Student: How does a nanobody grip a site made mostly of loops, where glycines and exposed backbone lie among charged and nonpolar side chains? That is the problem posed by GfaB, a bacterial glutathione-dependent formaldehyde-activating enzyme.

The target is: MIKQVGDTVIKATHFASCHCGAVVLELSLPNGIENPRRCDCSICRRKGAIVGSVPLAGIKILKGENVLKLYEFNTKTAKHYFCSICGIYTHHQRRSNPHEYGYNIGCLEGVNPFDLENVPTNDGVNHPADR

The starting nanobody is: EVQLVESGGGVVQPGGSLRLSCAASGFTFSKLFLYWYRQAAGIERELIASIYPSGVYTYVDSVKGRFTISRDNSENTMYLQMNSLRAEDTGLYYCTALHREFNSRGLSALSHYWGQGTLVTVSS

Folding the sequences together gives this model.
Amino acid sequence: MIKQVGDTVIKATHFASCHCGAVVLELSLPNGIENPRRCDCSICRRKGAIVGSVPLAGIKILKGENVLKLYEFNTKTAKHYFCSICGIYTHHQRRSNPHEYGYNIGCLEGVNPFDLENVPTNDGVNHPADR
Amino acid sequence: EVQLVESGGGVVQPGGSLRLSCAASGFTFSKLFLYWYRQAAGIERELIASIYPSGVYTYVDSVKGRFTISRDNSENTMYLQMNSLRAEDTGLYYCTALHREFNSRGLSALSHYWGQGTLVTVSS
Repeated sequence: MIKQVGDTVIKATHFASCHCGAVVLELSLPNGIENPRRCDCSICRRKGAIVGSVPLAGIKILKGENVLKLYEFNTKTAKHYFCSICGIYTHHQRRSNPHEYGYNIGCLEGVNPFDLENVPTNDGVNHPADR
Repeated sequence: EVQLVESGGGVVQPGGSLRLSCAASGFTFSKLFLYWYRQAAGIERELIASIYPSGVYTYVDSVKGRFTISRDNSENTMYLQMNSLRAEDTGLYYCTALHREFNSRGLSALSHYWGQGTLVTVSS
């Protein structure tokens, strides 16, 4: 878990936003950023995001719900959300654990994900569920 | 210091119209994300309309076609034109603003502001 990135302390209630600002999320991060990771599966390598994990109750859409769009593919078990105005991926309901969201750490206010070190890459290329 | 002051609320008959205003001071108005919320007695506040610095606007389904959000950057004022008012539109209407600041690395911080509210009563 990560409680500070660069000069930014991760708040127990921390805002995230897309690039244009139309989508604003409130994240519950009482233990900071949990499970920071990359994945090299087809969708994740194209998004290029460093992702953290929260329970479904840990994301509240404060602004821009009607400009968020859903993308699903294959078995439609994962639900990926992005801002329809600027195209930025904000969060997704996880395929491997549908009771959790992954979120784009790059959307956290005040956080540059390039300040993170030693972010693990999960193997998504040969995963049985990545069909 | 940012201040938001609503005006234009009042009592109106069903089918009537009202125009709400929100005057803003203490920042660069053209860069604000601006919103109208309403709150009926005993209910959580509801976001009903948004207008962004880009000019993009949104509405919830219950007000589409009846309400129009607009902004006049030369007057530092946002408006909500409310037509074809119904009893269920009765409530306290709040002007809100979101201000984004960016540091030298391009990282943003968000500040939220709320007005005091203006009361709209739709009754015969």

Tutor: It must satisfy the polar groups it buries while covering the nonpolar ones. All structures and outcomes here are predictions, with no measurements behind them. Numbering is sequential along each chain, not an antibody scheme.

Student: What does Arg100→Lys in the binder's CDR3 do?

Tutor: It is strongly favored by the calculation and carries forward. Arginine hydrogen-bonds to target Ser17 and the backbone of His19. Lysine keeps both bonds and adds one to the Cys18 backbone, suggesting that its compact ammonium group fits this loop better than a broad guanidinium. Binder Phe33 also gains packing against target Cys20 and Ala22, and binder Phe102 against His19, while binder His112 loosens from target Phe15.

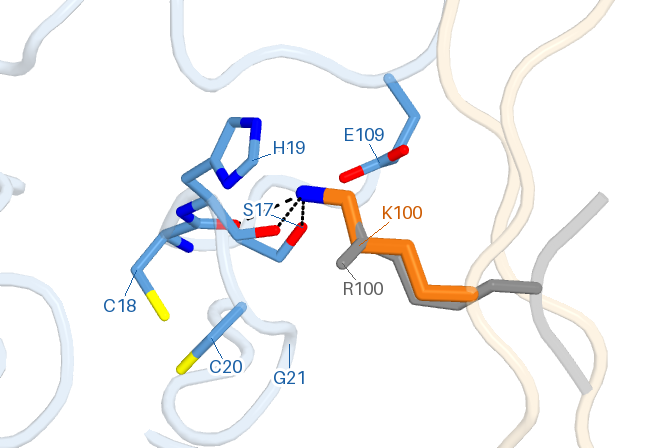
Arg100→Lys beside target Ser17 to Gly21 and Glu109, with the old side chain gray, the new one orange and target residues blue. Dashes in these pictures mark polar contacts in a single prediction; the description keeps to bonds found in a majority of the models.

Student: And Thr96→Lys in CDR3?

Tutor: That is computed to be highly unfavorable. Threonine only grazes target Lys63, and the mutant has no reliable pose. A long cationic side chain may crowd or repel that lysine.

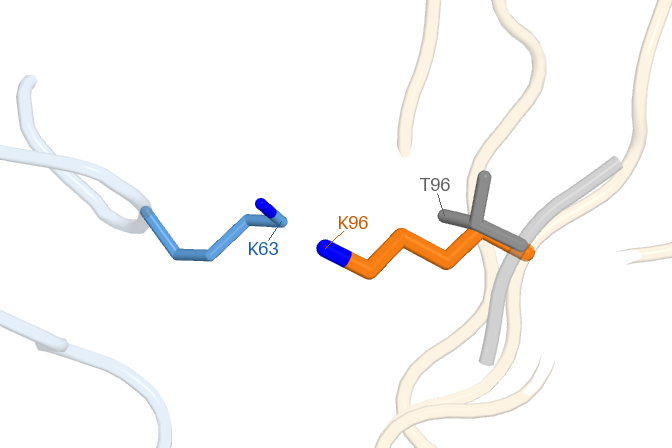
Thr96→Lys near target Lys63.

Student: What about Leu98→His with Leu107→Ile, both in CDR3?

Tutor: The pair is predicted to destabilize the complex greatly. Binder Leu98 lightly brushes target Gly21 and Val24, while binder Leu107 rests on target Gly110, Val111 and Asn112. Added polarity or altered branching could be responsible, but the mutant cannot be placed confidently, and neither replacement is isolated.

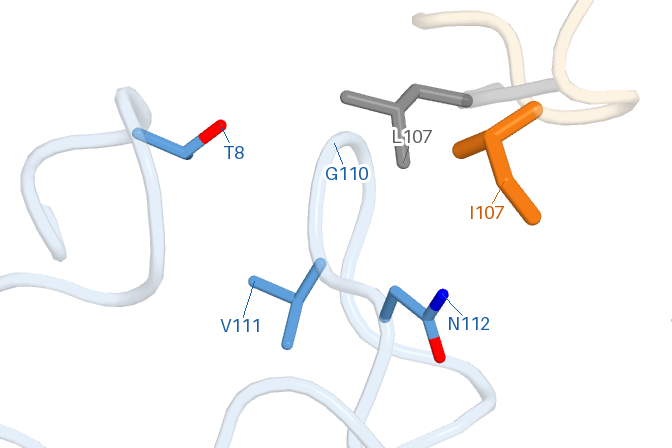
Leu107→Ile, overlaid on the earlier pose, near target Thr8, Gly110, Val111 and Asn112.

Student: How about Tyr35→Gln in CDR1 with Arg105→Tyr in CDR3?

Tutor: They are strongly disfavored by the calculation. Binder Tyr35 lies against target Lys63, and binder Arg105 just reaches target Asp7. Glutamine may offer the lysine's carbon chain less cover than a ring does, but no dependable pose emerges, and either replacement could be at fault.

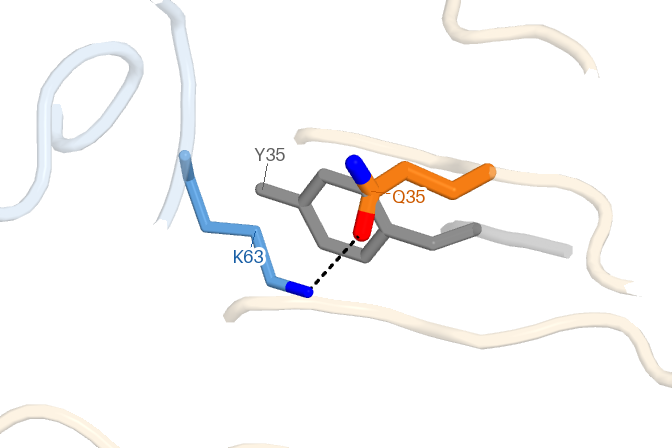
Tyr35→Gln beside target Lys63.

Student: What happens with Lys100→Leu?

Tutor: Leucine is computed to be far less favorable, leaving the binding geometry uncertain. Its hydrocarbon side chain cannot make lysine's hydrogen bonds to target Ser17, Cys18 and His19, which probably leaves those polar groups without a partner.

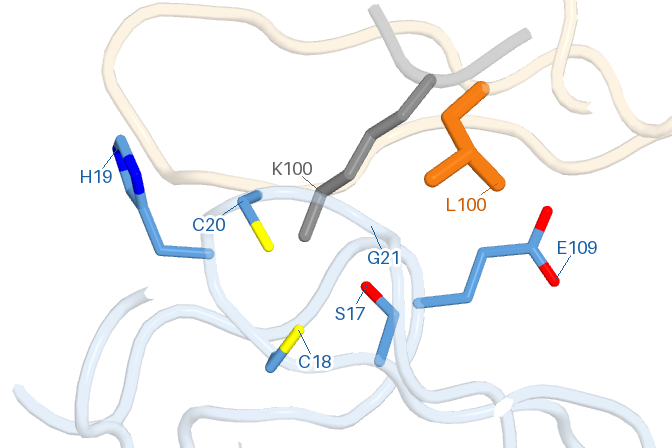
Lys100→Leu beside target Ser17 to Gly21 and Glu109.

Student: And Lys100→Ser with His112→Asp in CDR3?

Tutor: The calculation heavily disfavors this mutant and finds no convincing pose. Serine is probably too short to reach lysine's partners. Aspartate, meanwhile, puts a charge where histidine skims target Phe15 and Lys63. Their costs cannot be separated.

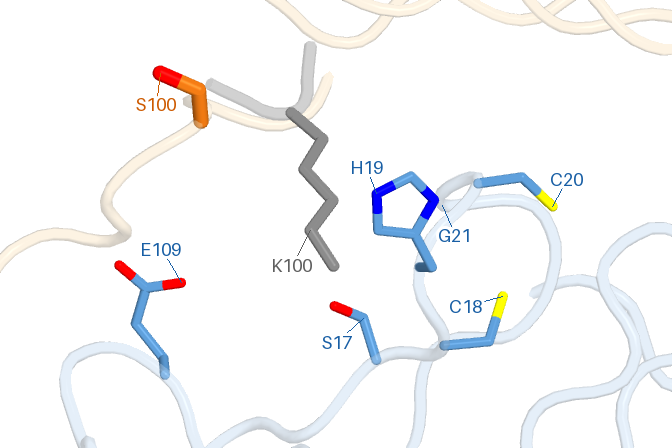
Lys100→Ser near target Ser17 to Gly21 and Glu109.

Student: What of Phe33→Leu in CDR1 with His99→Leu in CDR3?

Tutor: Together they are predicted to stabilize the complex, and both join Lys100 in the best design so far. Binder Leu33 still covers target Gly21 and Ala22 but gives up phenylalanine's contact with Cys20. Binder position 99 makes no consistent target contact before or after. The contacts explain neither the gain nor which replacement supplies it.

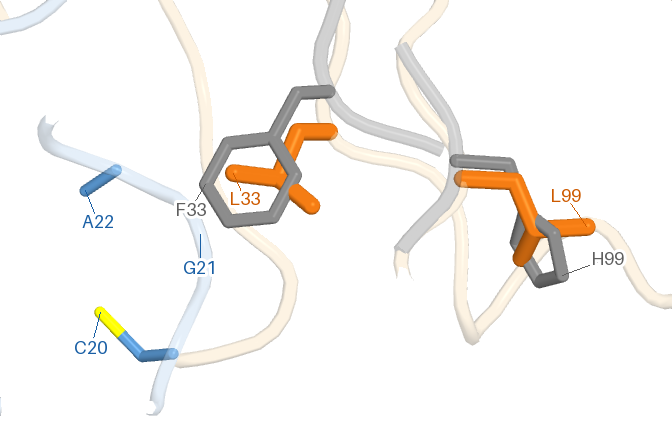
Phe33→Leu and His99→Leu, with target Cys20, Gly21 and Ala22.

Student: How does Tyr52→Leu in CDR2 fare?

Tutor: It is computed to be unfavorable. Tyrosine packs against target Ala22 and Ile85, which leucine hardly reaches, so the ring seems to span this nonpolar patch better. Binder Leu33 also loses its packing on Ala22, and binder Arg105 loses a salt bridge that it now has with target Asp7.

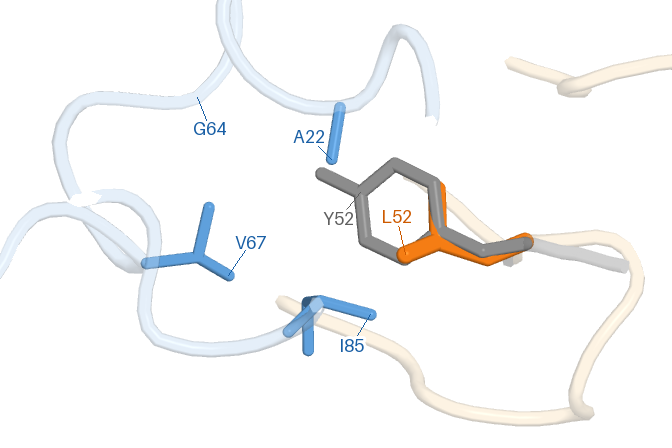
Tyr52→Leu near target Ala22, Gly64, Val67 and Ile85.

Student: And His112→Phe?

Tutor: This replacement is favored by the calculation and enters the best design so far. Histidine by now only brushes target Lys63, whereas phenylalanine settles against target Phe15, Leu62 and Lys63. A nonpolar ring plausibly suits that surface, including the lysine's hydrocarbon stem. Binder Tyr52 also picks up target Val67.

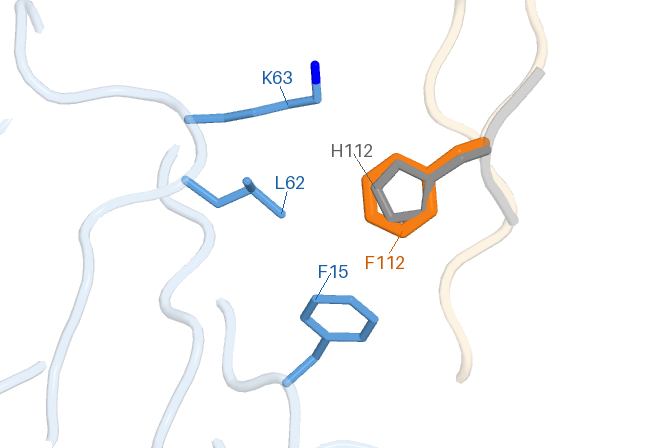
His112→Phe beside target Phe15, Leu62 and Lys63.

Student: What does Leu98→Arg do?

Tutor: It is predicted to destabilize the complex severely. Leucine sits at the edge of contact with target Gly21, Val24 and Lys63, and the mutant lacks a trustworthy pose. As at binder position 96, extra length and positive charge near Lys63 may be the trouble.

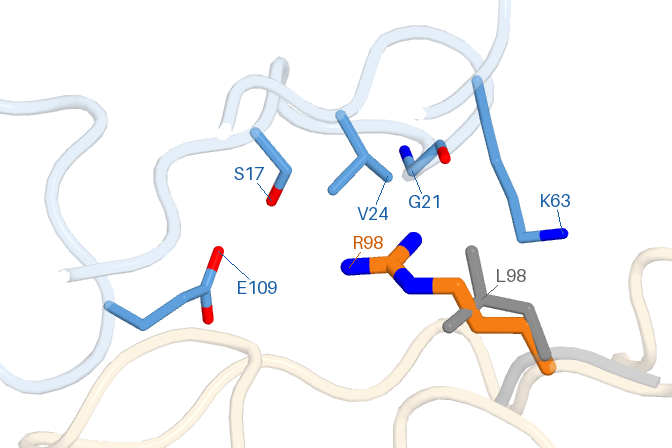
Leu98→Arg, overlaid on the earlier pose, near target Ser17, Gly21, Val24, Lys63 and Glu109.

Student: How about Leu110→Thr in CDR3?

Tutor: That is strongly disfavored by the calculation. Leucine nestles against target Ser17, Val24 and Glu109. Threonine trades this packing for backbone and side-chain hydrogen bonds to Glu109, while the salt bridge now linking binder Lys100 to that glutamate disappears. The new bonds apparently cannot repay those losses.

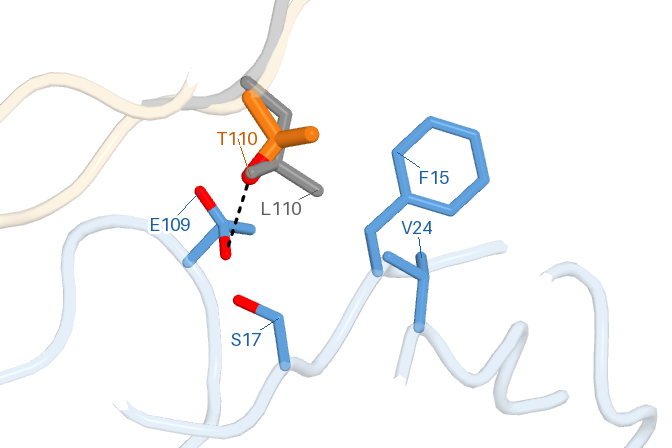
Leu110→Thr among target Phe15, Ser17, Val24 and Glu109.

Student: And Tyr35→Trp?

Tutor: Tryptophan is computed to be very unfavorable. Like tyrosine it lies on target Lys63, but binder Phe112 loses its contact there. Binder Thr58 and Thr96 gain hydrogen bonds to target Asn66 and Lys63, respectively, and binder Leu98 gains packing on target Gly21. The larger ring may disturb the fit around the lysine, though the contacts do not clearly explain so large a penalty.

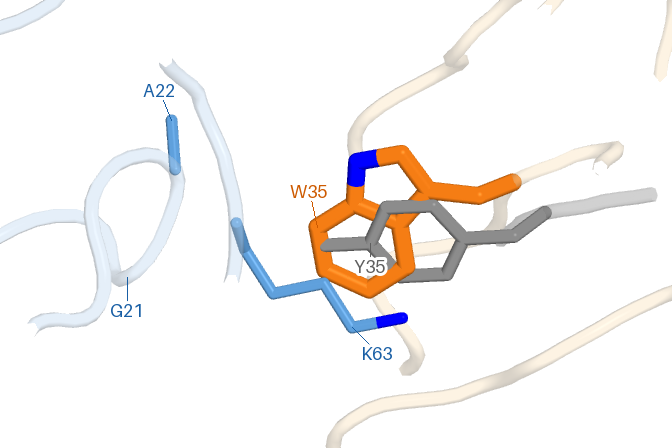
Tyr35→Trp near target Gly21, Ala22 and Lys63.

Student: What about Tyr52→Thr?

Tutor: It is predicted to destabilize the complex. Tyrosine covers target Ala22, Val67 and Ile85, while threonine merely skims Ala22 and Ile85. As with leucine, the smaller side chain seems to lack the reach.

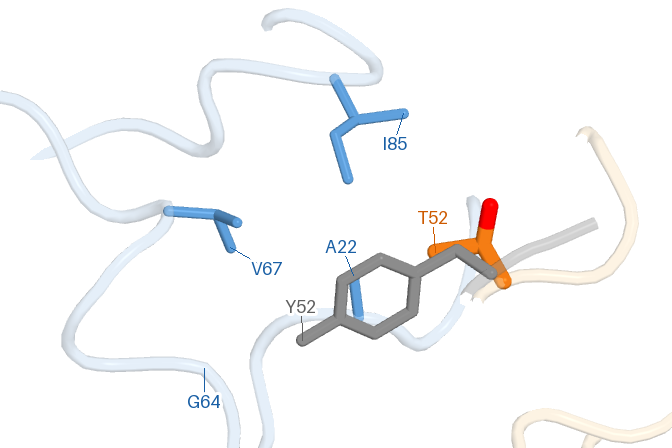
Tyr52→Thr near target Ala22, Gly64, Val67 and Ile85.

Student: How does Lys100→Gly with Leu107→Tyr fare?

Tutor: The calculation strongly disfavors the pair, and its placement is unresolved. Glycine removes the side chain that hydrogen-bonds to target Ser17 and Cys18, leans on His19 and pairs with Glu109. Tyrosine adds bulk where leucine meets target Gly110 and Asn112. Losing lysine is a likely cause, given Lys100→Leu, but tyrosine may contribute.

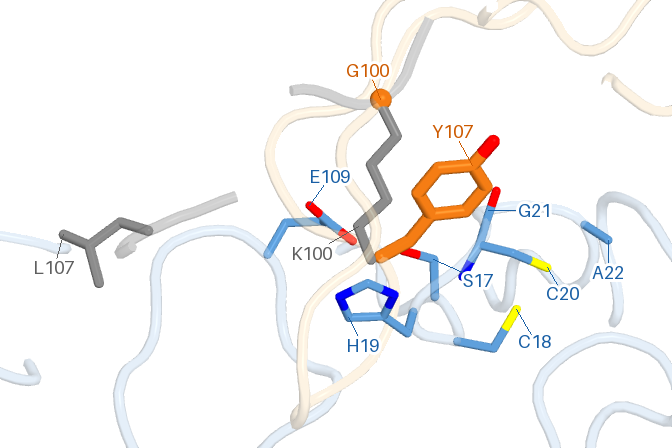
Lys100→Gly and Leu107→Tyr, overlaid on the earlier pose, with target Ser17 to Ala22 and Glu109.

Student: And Phe102→Leu with Ala109→Tyr in CDR3?

Tutor: This mutant is computed to be highly unfavorable. Binder Leu102 loses phenylalanine's contact with target His19. Binder Tyr109 packs against target Glu109 and Gly110, replacing alanine's backbone hydrogen bond to Glu109. Hydrogen bonds appear from binder Lys100 to the His19 backbone and from binder Leu110's backbone to Glu109. However, Lys100 loses its His19 packing and its salt bridge, and binder Ser108 its bond to Glu109. That disrupted network may explain the cost, though neither replacement can be singled out.

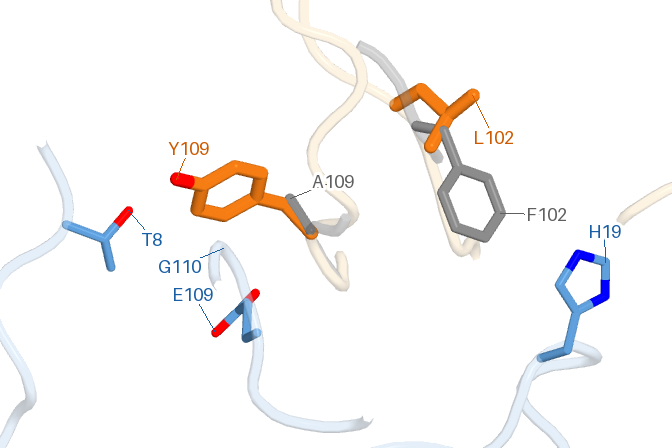
Ala109→Tyr and Phe102→Leu, with target Thr8, His19, Glu109 and Gly110.

Student: What of Thr58→Val in CDR2 with Ser108→Tyr in CDR3?

Tutor: They are predicted to destabilize the complex greatly, with no credible pose. Binder Thr58 rests against target Asn66, while binder Ser108 hydrogen-bonds to target Glu109 and, backbone to backbone, Gly110. Valine removes a hydroxyl, and tyrosine may be too large for serine's close fit. Either could matter.

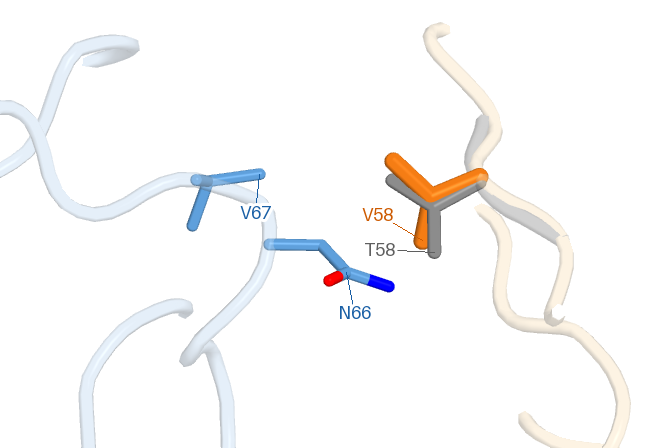
Thr58→Val, overlaid on the earlier pose, near target Asn66 and Val67.

Student: Which design ranks best overall?

Tutor: The one combining Arg100→Lys, Phe33→Leu, His99→Leu and His112→Phe. It is strongly favored over the start by the calculation, with a confidently predicted interface.

Its sequence is: EVQLVESGGGVVQPGGSLRLSCAASGFTFSKLLLYWYRQAAGIERELIASIYPSGVYTYVDSVKGRFTISRDNSENTMYLQMNSLRAEDTGLYYCTALLKEFNSRGLSALSFYWGQGTLVTVSS

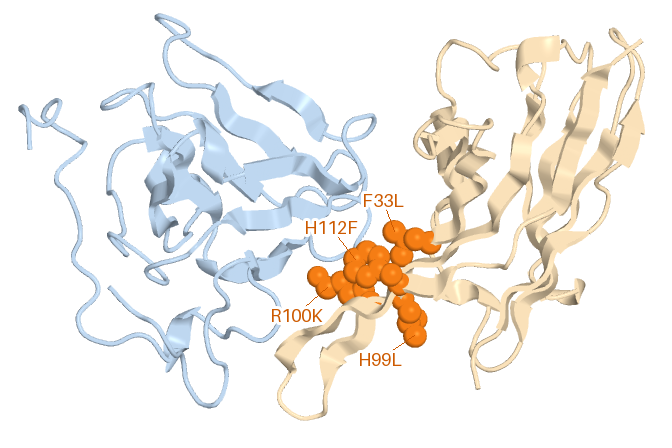
The final complex, with the target pale blue, the binder pale orange and side chains that differ from the start as orange spheres.

Student: So what does this target want from a binder?

Tutor: The predictions favor a polar anchor surrounded by well-fitted packing. Binder Lys100 is that anchor, engaging target Ser17, Cys18, His19 and Glu109. The binder's small Ser108 and Ala109 add hydrogen bonds to the Glu109 loop, flanked by leucines at 107 and 110, with Leu110 covering target Val24. Aromatic rings are preferred at binder 52, over target Ala22, Val67 and Ile85, and at binder 35 and 112, where tyrosine and phenylalanine share target Lys63. Leucines at binder 33 and 99 are supported only as a pair.

The predictions argue against replacing the anchor lysine, placing long cationic side chains at binder 96 or 98, shrinking Tyr52, enlarging Tyr35, or trading Leu110's packing for hydrogen bonds.